# Side-chain replacements in a minibinder against an IclR-type HTH protein

The site on this target, an HTH iclR-type domain-containing protein from Pseudomonadota, posed a mixed chemical problem. A binder had to cover aromatic and aliphatic side chains on a helix while also accommodating the charged groups and loop backbone around them. None of these binders was made or assayed; all structures and binding effects are predictions.

Target sequence: MLAQRTRTFLCQIARQARPITYQALAKALDLSPPNTIHQLTTALECLIEEDANAGHPLIATLVVSKGRGGLPARGFFDCARRVGRFDGSLSDPDGAFFYAAEFKLADTFWRRA

Starting binder, 76 residues: SEENLTPEERKKAKMMISFGVREFKNLLRAEKKKPSREELEKMGKEKIKEIVEILGFEPYMEKKLKKKIKEVIKKQ

In silico complex, binder last:
Amino acid sequence: MLAQRTRTFLCQIARQARPITYQALAKALDLSPPNTIHQLTTALECLIEEDANAGHPLIATLVVSKGRGGLPARGFFDCARRVGRFDGSLSDPDGAFFYAAEFKLADTFWRRA
Amino acid sequence: SEENLTPEERKKAKMMISFGVREFKNLLRAEKKKPSREELEKMGKEKIKEIVEILGFEPYMEKKLKKKIKEVIKKQ
């Protein structure tokens, strides 16, 4: 349920071609305490798994941390690695290249959904 | 051209090509049944076109991506 609401909202954001923060997304979805951010990250991990299983770009790339230079939170990269989408190589240690490439694919793909 | 790349540009090109190969493998992993050789080649052509267009591949990068994807298909 929350994952579906999250996907629907993020598809609308993709039309604007820019990311949203976790805090702004939680507020937009009107999430209730306790553990609001945990509820959201659980939903985003579900979306990562769904997208990976369907062979689609990861819509969760649209959600970024305010403090990480505009990158998704660490949990995004851990989940992407778990599903085989990110390898965490020494050439891309903070995932900045992977994020930039995946965002372009996801923004393009989900803008039409 | 490839011979005029700085070390940093060469590293980025390698990452772009590797990303494209991984995206093809992601597509194969998502497939519910084993594709035919003809289907694999069509999937490869379409994925290459998508990656080249969206990420902005130079011709030499596209050529290397095509070669690597042919190798992945051979191993299927």
């Amino acid at each position: 349920m929350l994952a579906q609401r999250t996907r629907t909202f993020l598809c609308q954001i993709a039309r604007q071609a820019r990311p949203i923060t976790y805090q702004a997304l939680a507020k937009a979805l009107d999430l209730s305490p306790p553990n609001t951010i945990h509820q959201l990250t659980t939903a985003l991990e579900c979306l990562i798994e769904e997208d990976a299983n369907a062979g689609h770009p990861l819509i969760a790339t649209l959600v970024v941390s305010k403090g990480r230079g505009g990158l998704p939170a660490r949990g995004f990269f851990d989940c992407a690695r778990r599903v085989g989408r990110f390898d965490g190589s020494l050439s891309d240690p903070d995932g900045a290249f992977f994020y930039a490439a995946e965002f372009k694919l996801a923004d393009t793909f989900w803008r039409r959904a | 051209s490839e011979e005029n790349l700085t070390p940093e540009e060469r590293k980025k090109a390698k990452m772009m090509i590797s990303f494209g190969v991984r995206e093809f493998k992601n597509l194969l992993r998502a497939e519910k049944k084993k594709p035919s050789r003809e289907e694999l080649e069509k999937m490869g052509k379409e994925k290459i076109k998508e990656i080249v267009e969206i990420l902005g591949f130079e011709p030499y990068m596209e050529k290397k991506l095509k070669k690597k994807i042919k190798e992945v298909i051979k191993k299927q």

At the start, the binder's first helix laid M15, M16 and F19 against target F97, with F19 also reaching target F98, A101 and L105. Its second helix placed I51, I54 and L55 along the target's stretch from A101 to T108. Each mutant was made from the running best, initially the starting design, and compared with it. All replacements were in the binder.

1. A30S added a hydroxyl to a first-helix alanine that grazed target A52, N53, A54 and G55. The mutant was predicted to bind worse and was dropped. The serine rested against target A54, and binder R29 lost its hydrogen bond to the backbone of target G84. Even this small polar addition may have shifted the end of the helix.

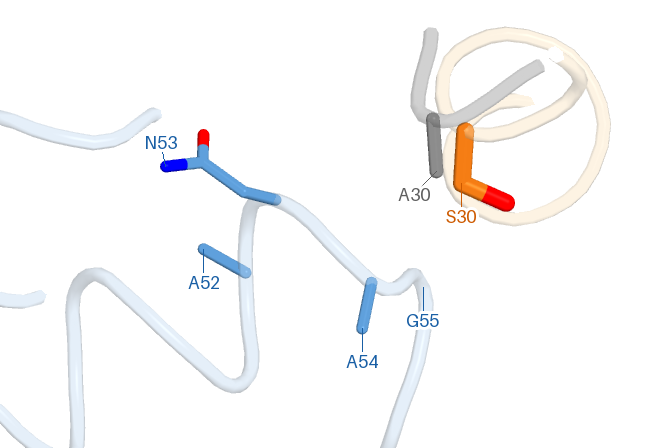
A30S beside target A52, N53, A54 and G55, with the old side chain gray, the new one orange and target residues blue. Only one of the repeated predictions is pictured each time, with dashes for its possible hydrogen bonds; the text follows the consensus of the predictions, so the two can differ.

2. K11Y+I51W put an aromatic residue on each helix, where K11 had touched target S91 and I51 had touched target L105. Computed binding went down sharply, and neither replacement was kept. The binder sat differently, with Y11 against target D92, F97 and F98 and W51 lacking a steady partner. The added bulk probably disturbed the fit, though the two effects could not be separated.

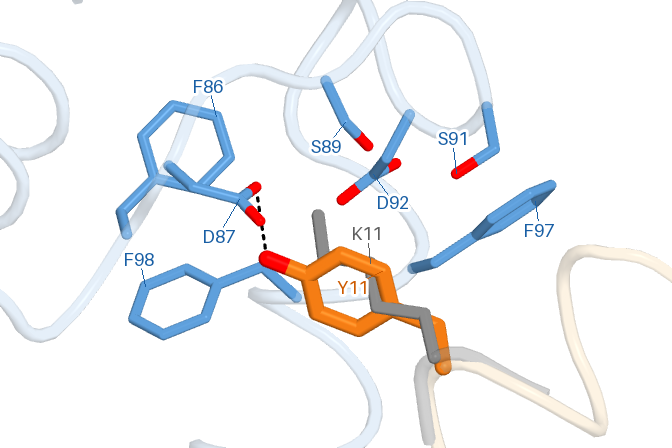
K11Y near target F86, D87, S89, S91, D92, F97 and F98, with the old binder laid onto the new pose.

3. A30Q placed a long amide where alanine had skimmed target residues A52 to G55. It came out far behind the starting design in the prediction. The glutamine met target A54, and binder R22 gained a hydrogen bond to the backbone of target R85, but binder R29 again lost its bond to target G84. Space at position 30 seemed limited.

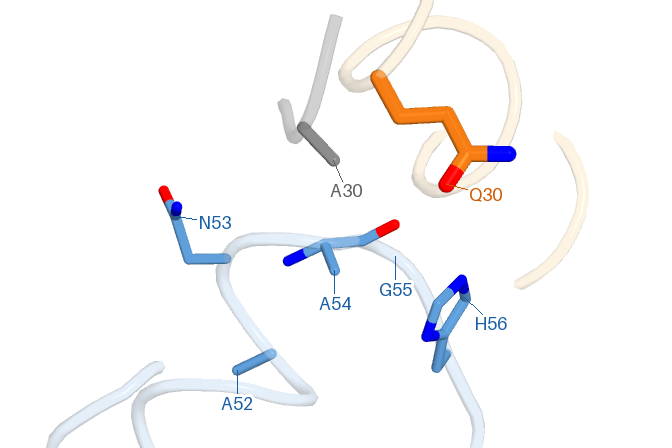
A30Q with target A52, N53, A54, G55 and H56.

4. I54N made a second-helix position polar, removing an isoleucine that lay against target K104, L105 and T108. The mutant was predicted to bind better and became the running best. Asparagine still touched target K104 and L105 and formed a hydrogen bond to T108, whose hydroxyl plausibly suited an amide neighbor. Elsewhere, binder E23 gained a salt bridge with target R85 and binder E50 reached target L105, while binder R29 and L55 let go of target G84 and K104, respectively.

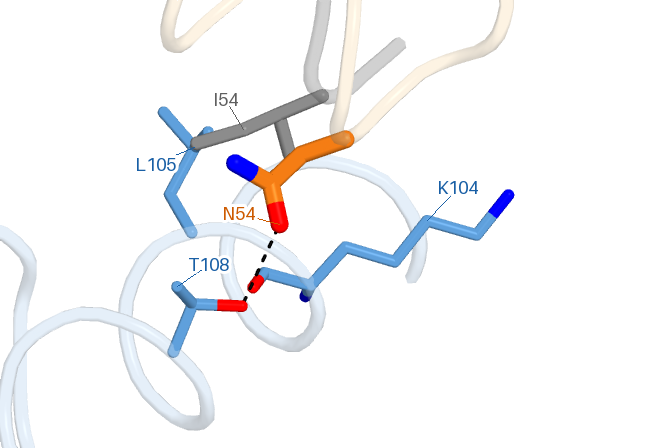
I54N against target K104, L105 and T108.

5. E23R reversed the charge of a first-helix glutamate that paired with target R85, touched target L105 and sat near the like charge of target E102. By the model, this mutant was much less likely to bind, and it was set aside. No reliable arrangement of the complex emerged. Losing the attraction to target R85 may have hurt, but there were no new contacts to confirm that.

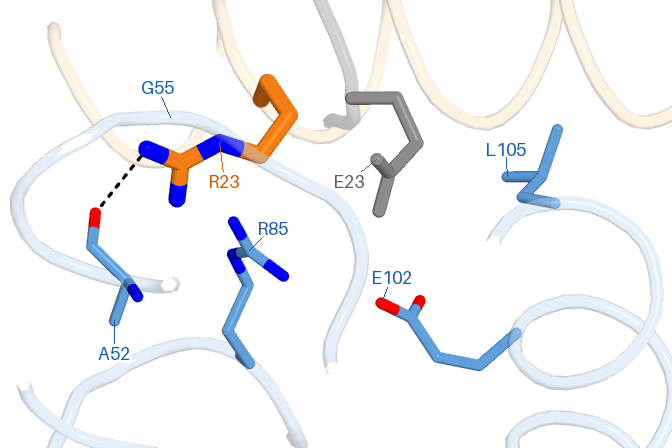
E23R with target A52, G55, R85, E102 and L105.

6. E23R+E31Q combined the same reversal, between target R85 and E102, with the neutralization of a loop glutamate that had no steady target contact. Computed binding went up, and both replacements joined I54N in the running best. Binder R23 formed a salt bridge with target E102, although it lay near the positive target R85. Binder R22 and N26 gained hydrogen bonds to the backbone of target G84, R22 also settled against target D87, and binder A30 drew back from target A54. Binder Q31 still had no steady partner, so its contacts did not explain the contrast with mutant 5. An indirect effect of removing the loop charge was possible.

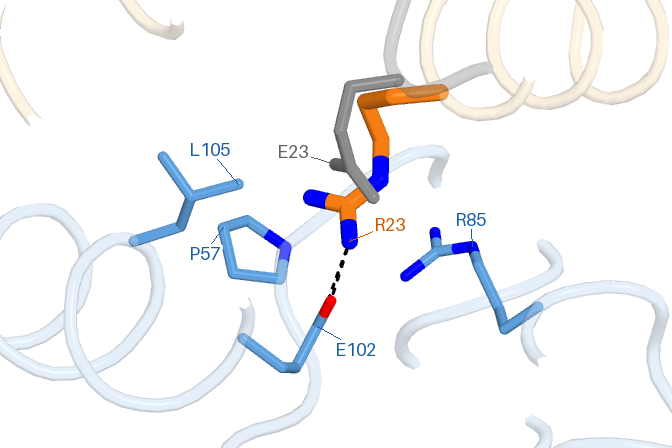
E23R among target P57, R85, E102 and L105.

7. R22K exchanged a first-helix arginine that hydrogen-bonded to the backbone of target G84, lay against target R85 and D87, and formed a salt bridge with the latter. Predicted binding was essentially unchanged, and arginine stayed. Lysine only brushed target R85 and D87, suggesting that the arginine's specific contacts mattered little, at least while a positive charge remained.

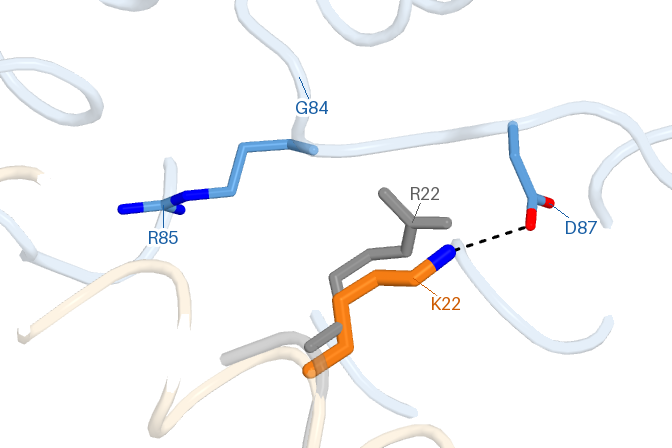
R22K beside target G84, R85 and D87.

8. A30S was made on the updated running best, where alanine still lightly touched target A52 to G55. It fell far behind in the prediction. Serine grazed target A52, N53 and G55, binder R22 lost its bond to target G84, and binder K11 and M15 both left target S91. Such distant losses suggested that the whole helix had shifted.

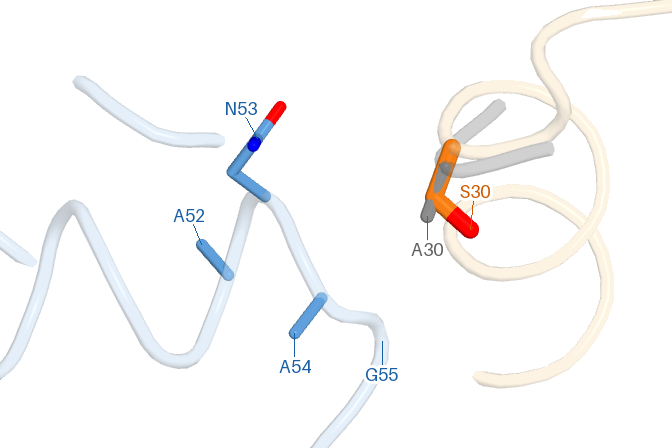
A30S next to target A52, N53, A54 and G55.

9. L27I moved the branch point of a first-helix leucine that had only glancing contact with target G55. The mutant was predicted to bind worse, so leucine was retained. Isoleucine sat more firmly on target G55, and binder R23 and A30 reached target P57 and N53, respectively. However, binder R22 and N26 lost their bonds to target G84, with N26 switching to the backbone of target V83. The altered shape may have nudged the helix out of register.

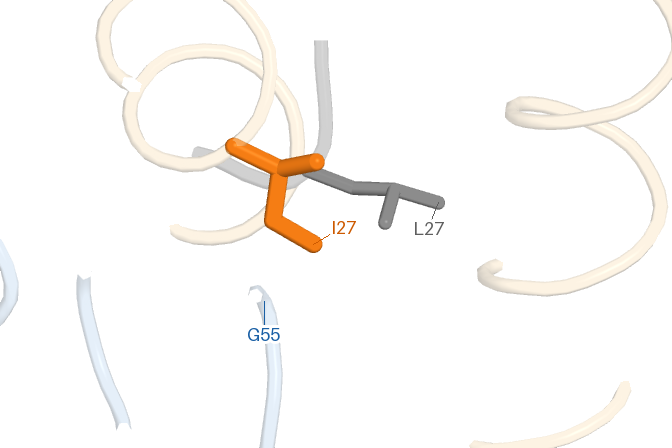
L27I facing target G55.

10. M15K introduced a charge where methionine had lain against target S91, D92 and F97. Computed binding went down, and the running best stood. Lysine kept contact with target F97 and formed a salt bridge with target D94, while binder K11 lost target S91. The ion pair probably did not repay the cost of holding a charge beside a nonpolar patch.

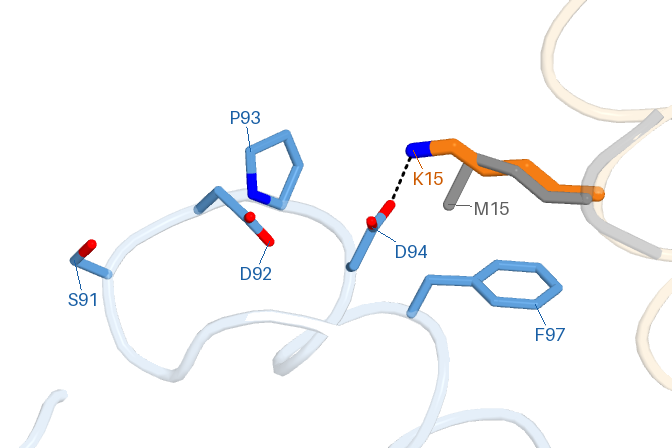
M15K with target S91, D92, P93, D94 and F97.

11. N26E put an acid in place of a first-helix asparagine that hydrogen-bonded to the backbone of target G84 and leaned on target R85. The model made this mutant less likely to bind, and it was dropped. Glutamate formed a salt bridge with target R85 but lost the backbone bond. Unlike an amide, a carboxylate cannot donate a hydrogen bond, which may have been the decisive difference.

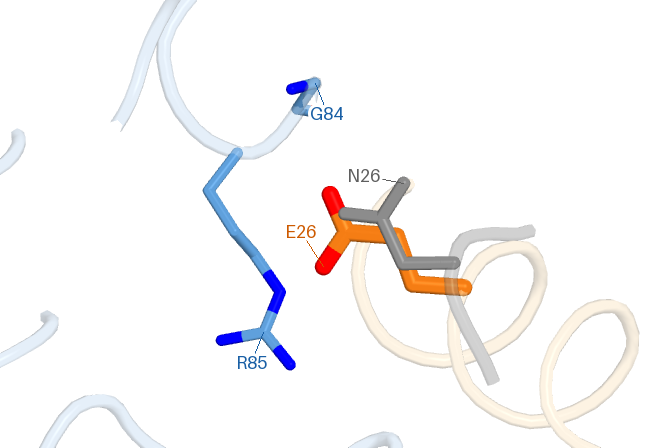
N26E beside target G84 and R85.

12. A30S+L55F changed the alanine bordering target A52 to G55 along with a second-helix leucine resting on target A101 and K104. The pair was predicted to bind much worse and was discarded. The binder could not be placed with confidence. Since A30S alone had already been very costly, the phenylalanine's own effect remained unknown.

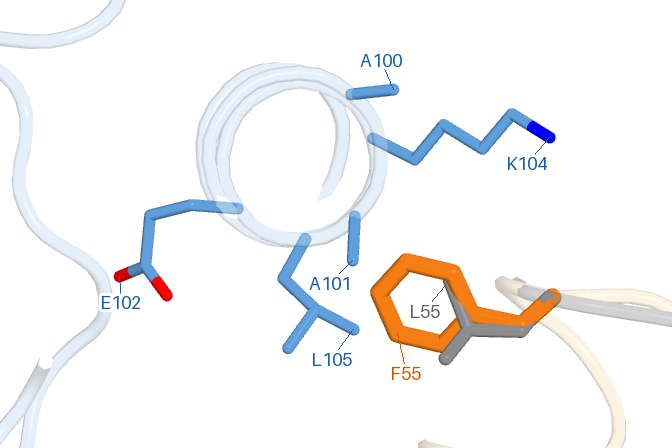
L55F near target A100, A101, E102, K104 and L105, with the mutant laid onto the earlier design's pose.

13. L55Q gave a polar side chain to that same leucine position, opposite target A101 and K104. Computed binding dropped steeply, and leucine stayed. No dependable pose was found. The target's alanine methyl and the hydrocarbon stem of its lysine likely favored a nonpolar partner.

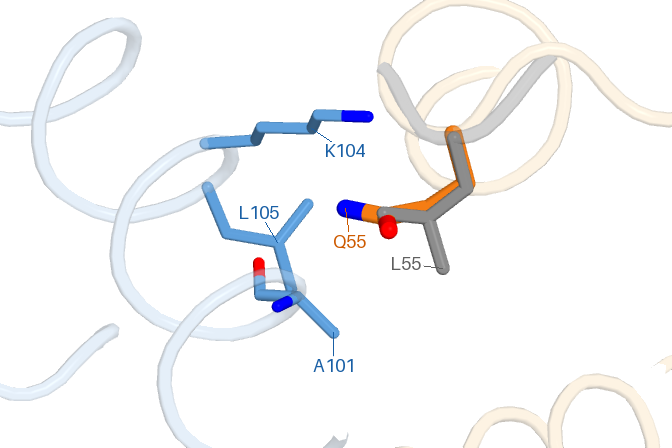
L55Q near target A101, K104 and L105, with the mutant laid onto the earlier design's pose.

14. L27F installed a ring where leucine had just reached target G55. It came out far behind the running best in the prediction. The binding geometry was uncertain, but together with L27I the result suggested that this spot by the target's loop was sensitive to shape, even among hydrophobic residues.

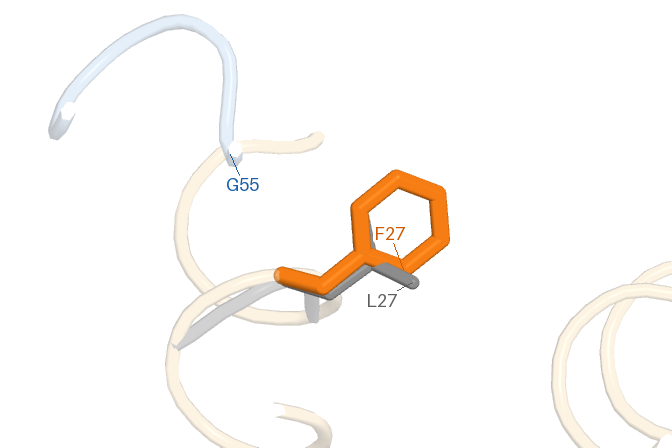
L27F opposite target G55.

15. A30E brought a carboxylate to the alanine position skirting target A52 to G55. By the model, binding became far less likely, and alanine was kept. The complex had no trustworthy structure. As with serine and glutamine, a larger and more polar side chain apparently did not fit.

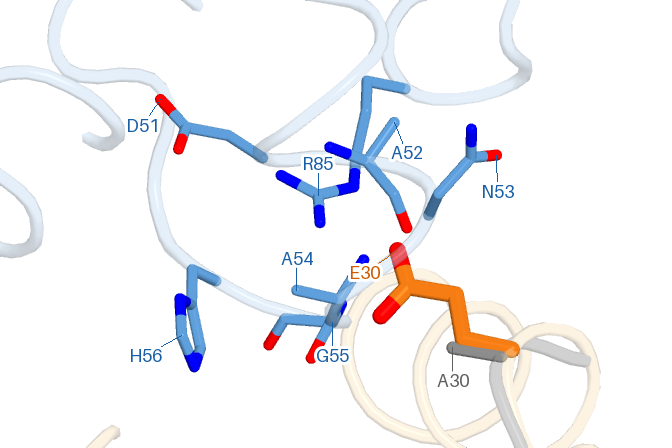
A30E near target D51 to H56 and R85, with the mutant laid onto the earlier design's pose.

16. N26K set a positive charge where asparagine had engaged target G84 and R85. The mutant was predicted to bind far worse and was not carried forward. It had no well-defined placement. Repulsion from target R85 was plausible, and the losses with both charges pointed to a preference for the short, neutral amide.

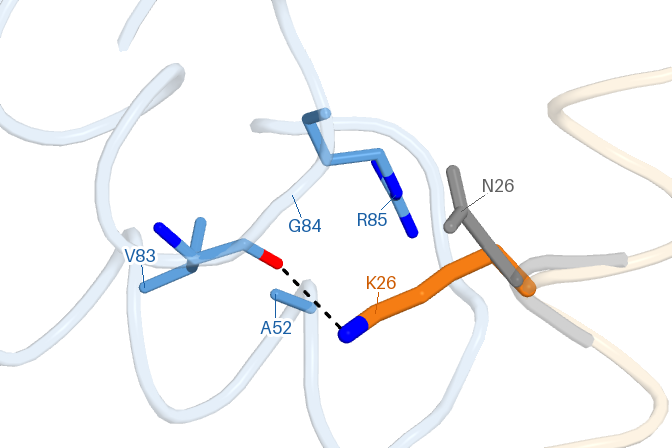
N26K with target A52, V83, G84 and R85.

17. F19Y added a hydroxyl to the first-helix ring that lay on target F97, F98, A101 and L105. Computed binding went up, making this the running best. Tyrosine preserved those contacts and hydrogen-bonded to target E102. Binder R23 also gained a bond to the backbone of target G55 and contact with target R85, and binder A30 returned to target A54. The likely benefit was a polar link at the edge of the patch with no sacrifice of aromatic packing.

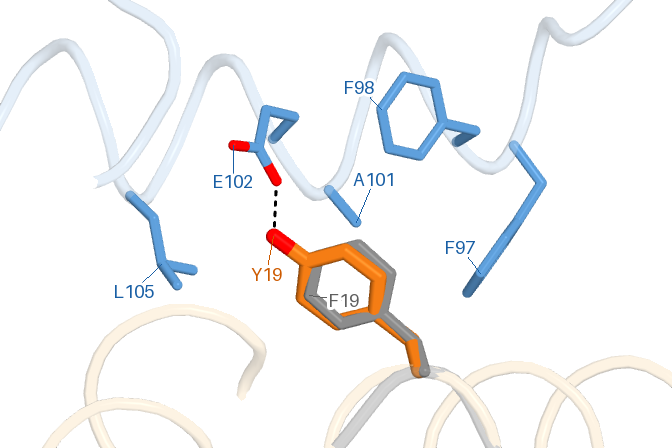
F19Y against target F97, F98, A101, E102 and L105.

18. K11T shortened and neutralized the first-helix lysine that touched target S91. It came out about level in the prediction, and lysine was retained. Threonine scarcely reached target S91, so this peripheral contact seemed to contribute little.

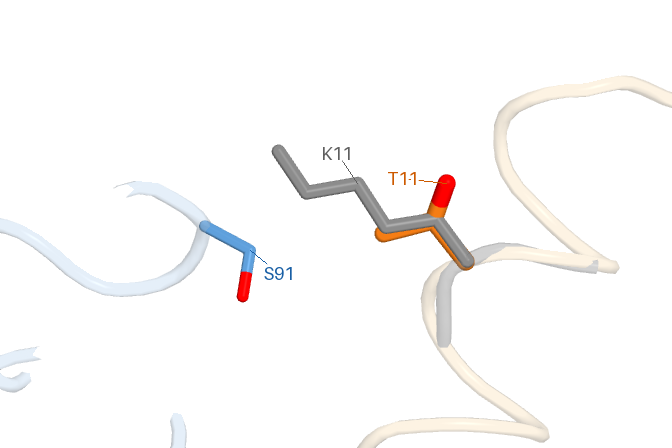
K11T beside target S91.

The overall best design carried F19Y+E23R+E31Q+I54N. It was predicted to bind far better than the start, and its interface was modelled with confidence.

Final binder: SEENLTPEERKKAKMMISYGVRRFKNLLRAQKKKPSREELEKMGKEKIKEIVENLGFEPYMEKKLKKKIKEVIKKQ

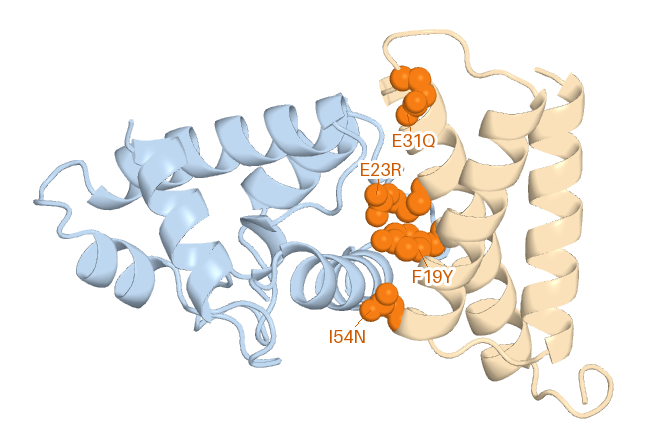
The whole final complex, with the target pale blue, the binder pale orange and the side chains that differ from the start as orange spheres.

For this target, the predictions favored a nonpolar center bordered by well-placed polar groups. The center was an aromatic ring at binder position 19, preferably tyrosine to reach target E102, supported by binder M15 and M16 on target F97 and by binder I51 and L55 around target A101, K104 and L105. At the border, they favored asparagine at binder position 54 for target T108 and at position 26 for the backbone of target G84. Arginine at binder position 23, paired with target E102, was favored only together with E31Q. Binder position 11 tolerated threonine, and position 22 tolerated lysine.

The predictions disfavored larger, polar residues in place of binder A30, reshaping L27, a charge of either sign at position 26, lysine at 15 and glutamine at 55. A new salt bridge did not by itself ensure better computed binding when it displaced a nonpolar side chain or a hydrogen bond to the target's backbone.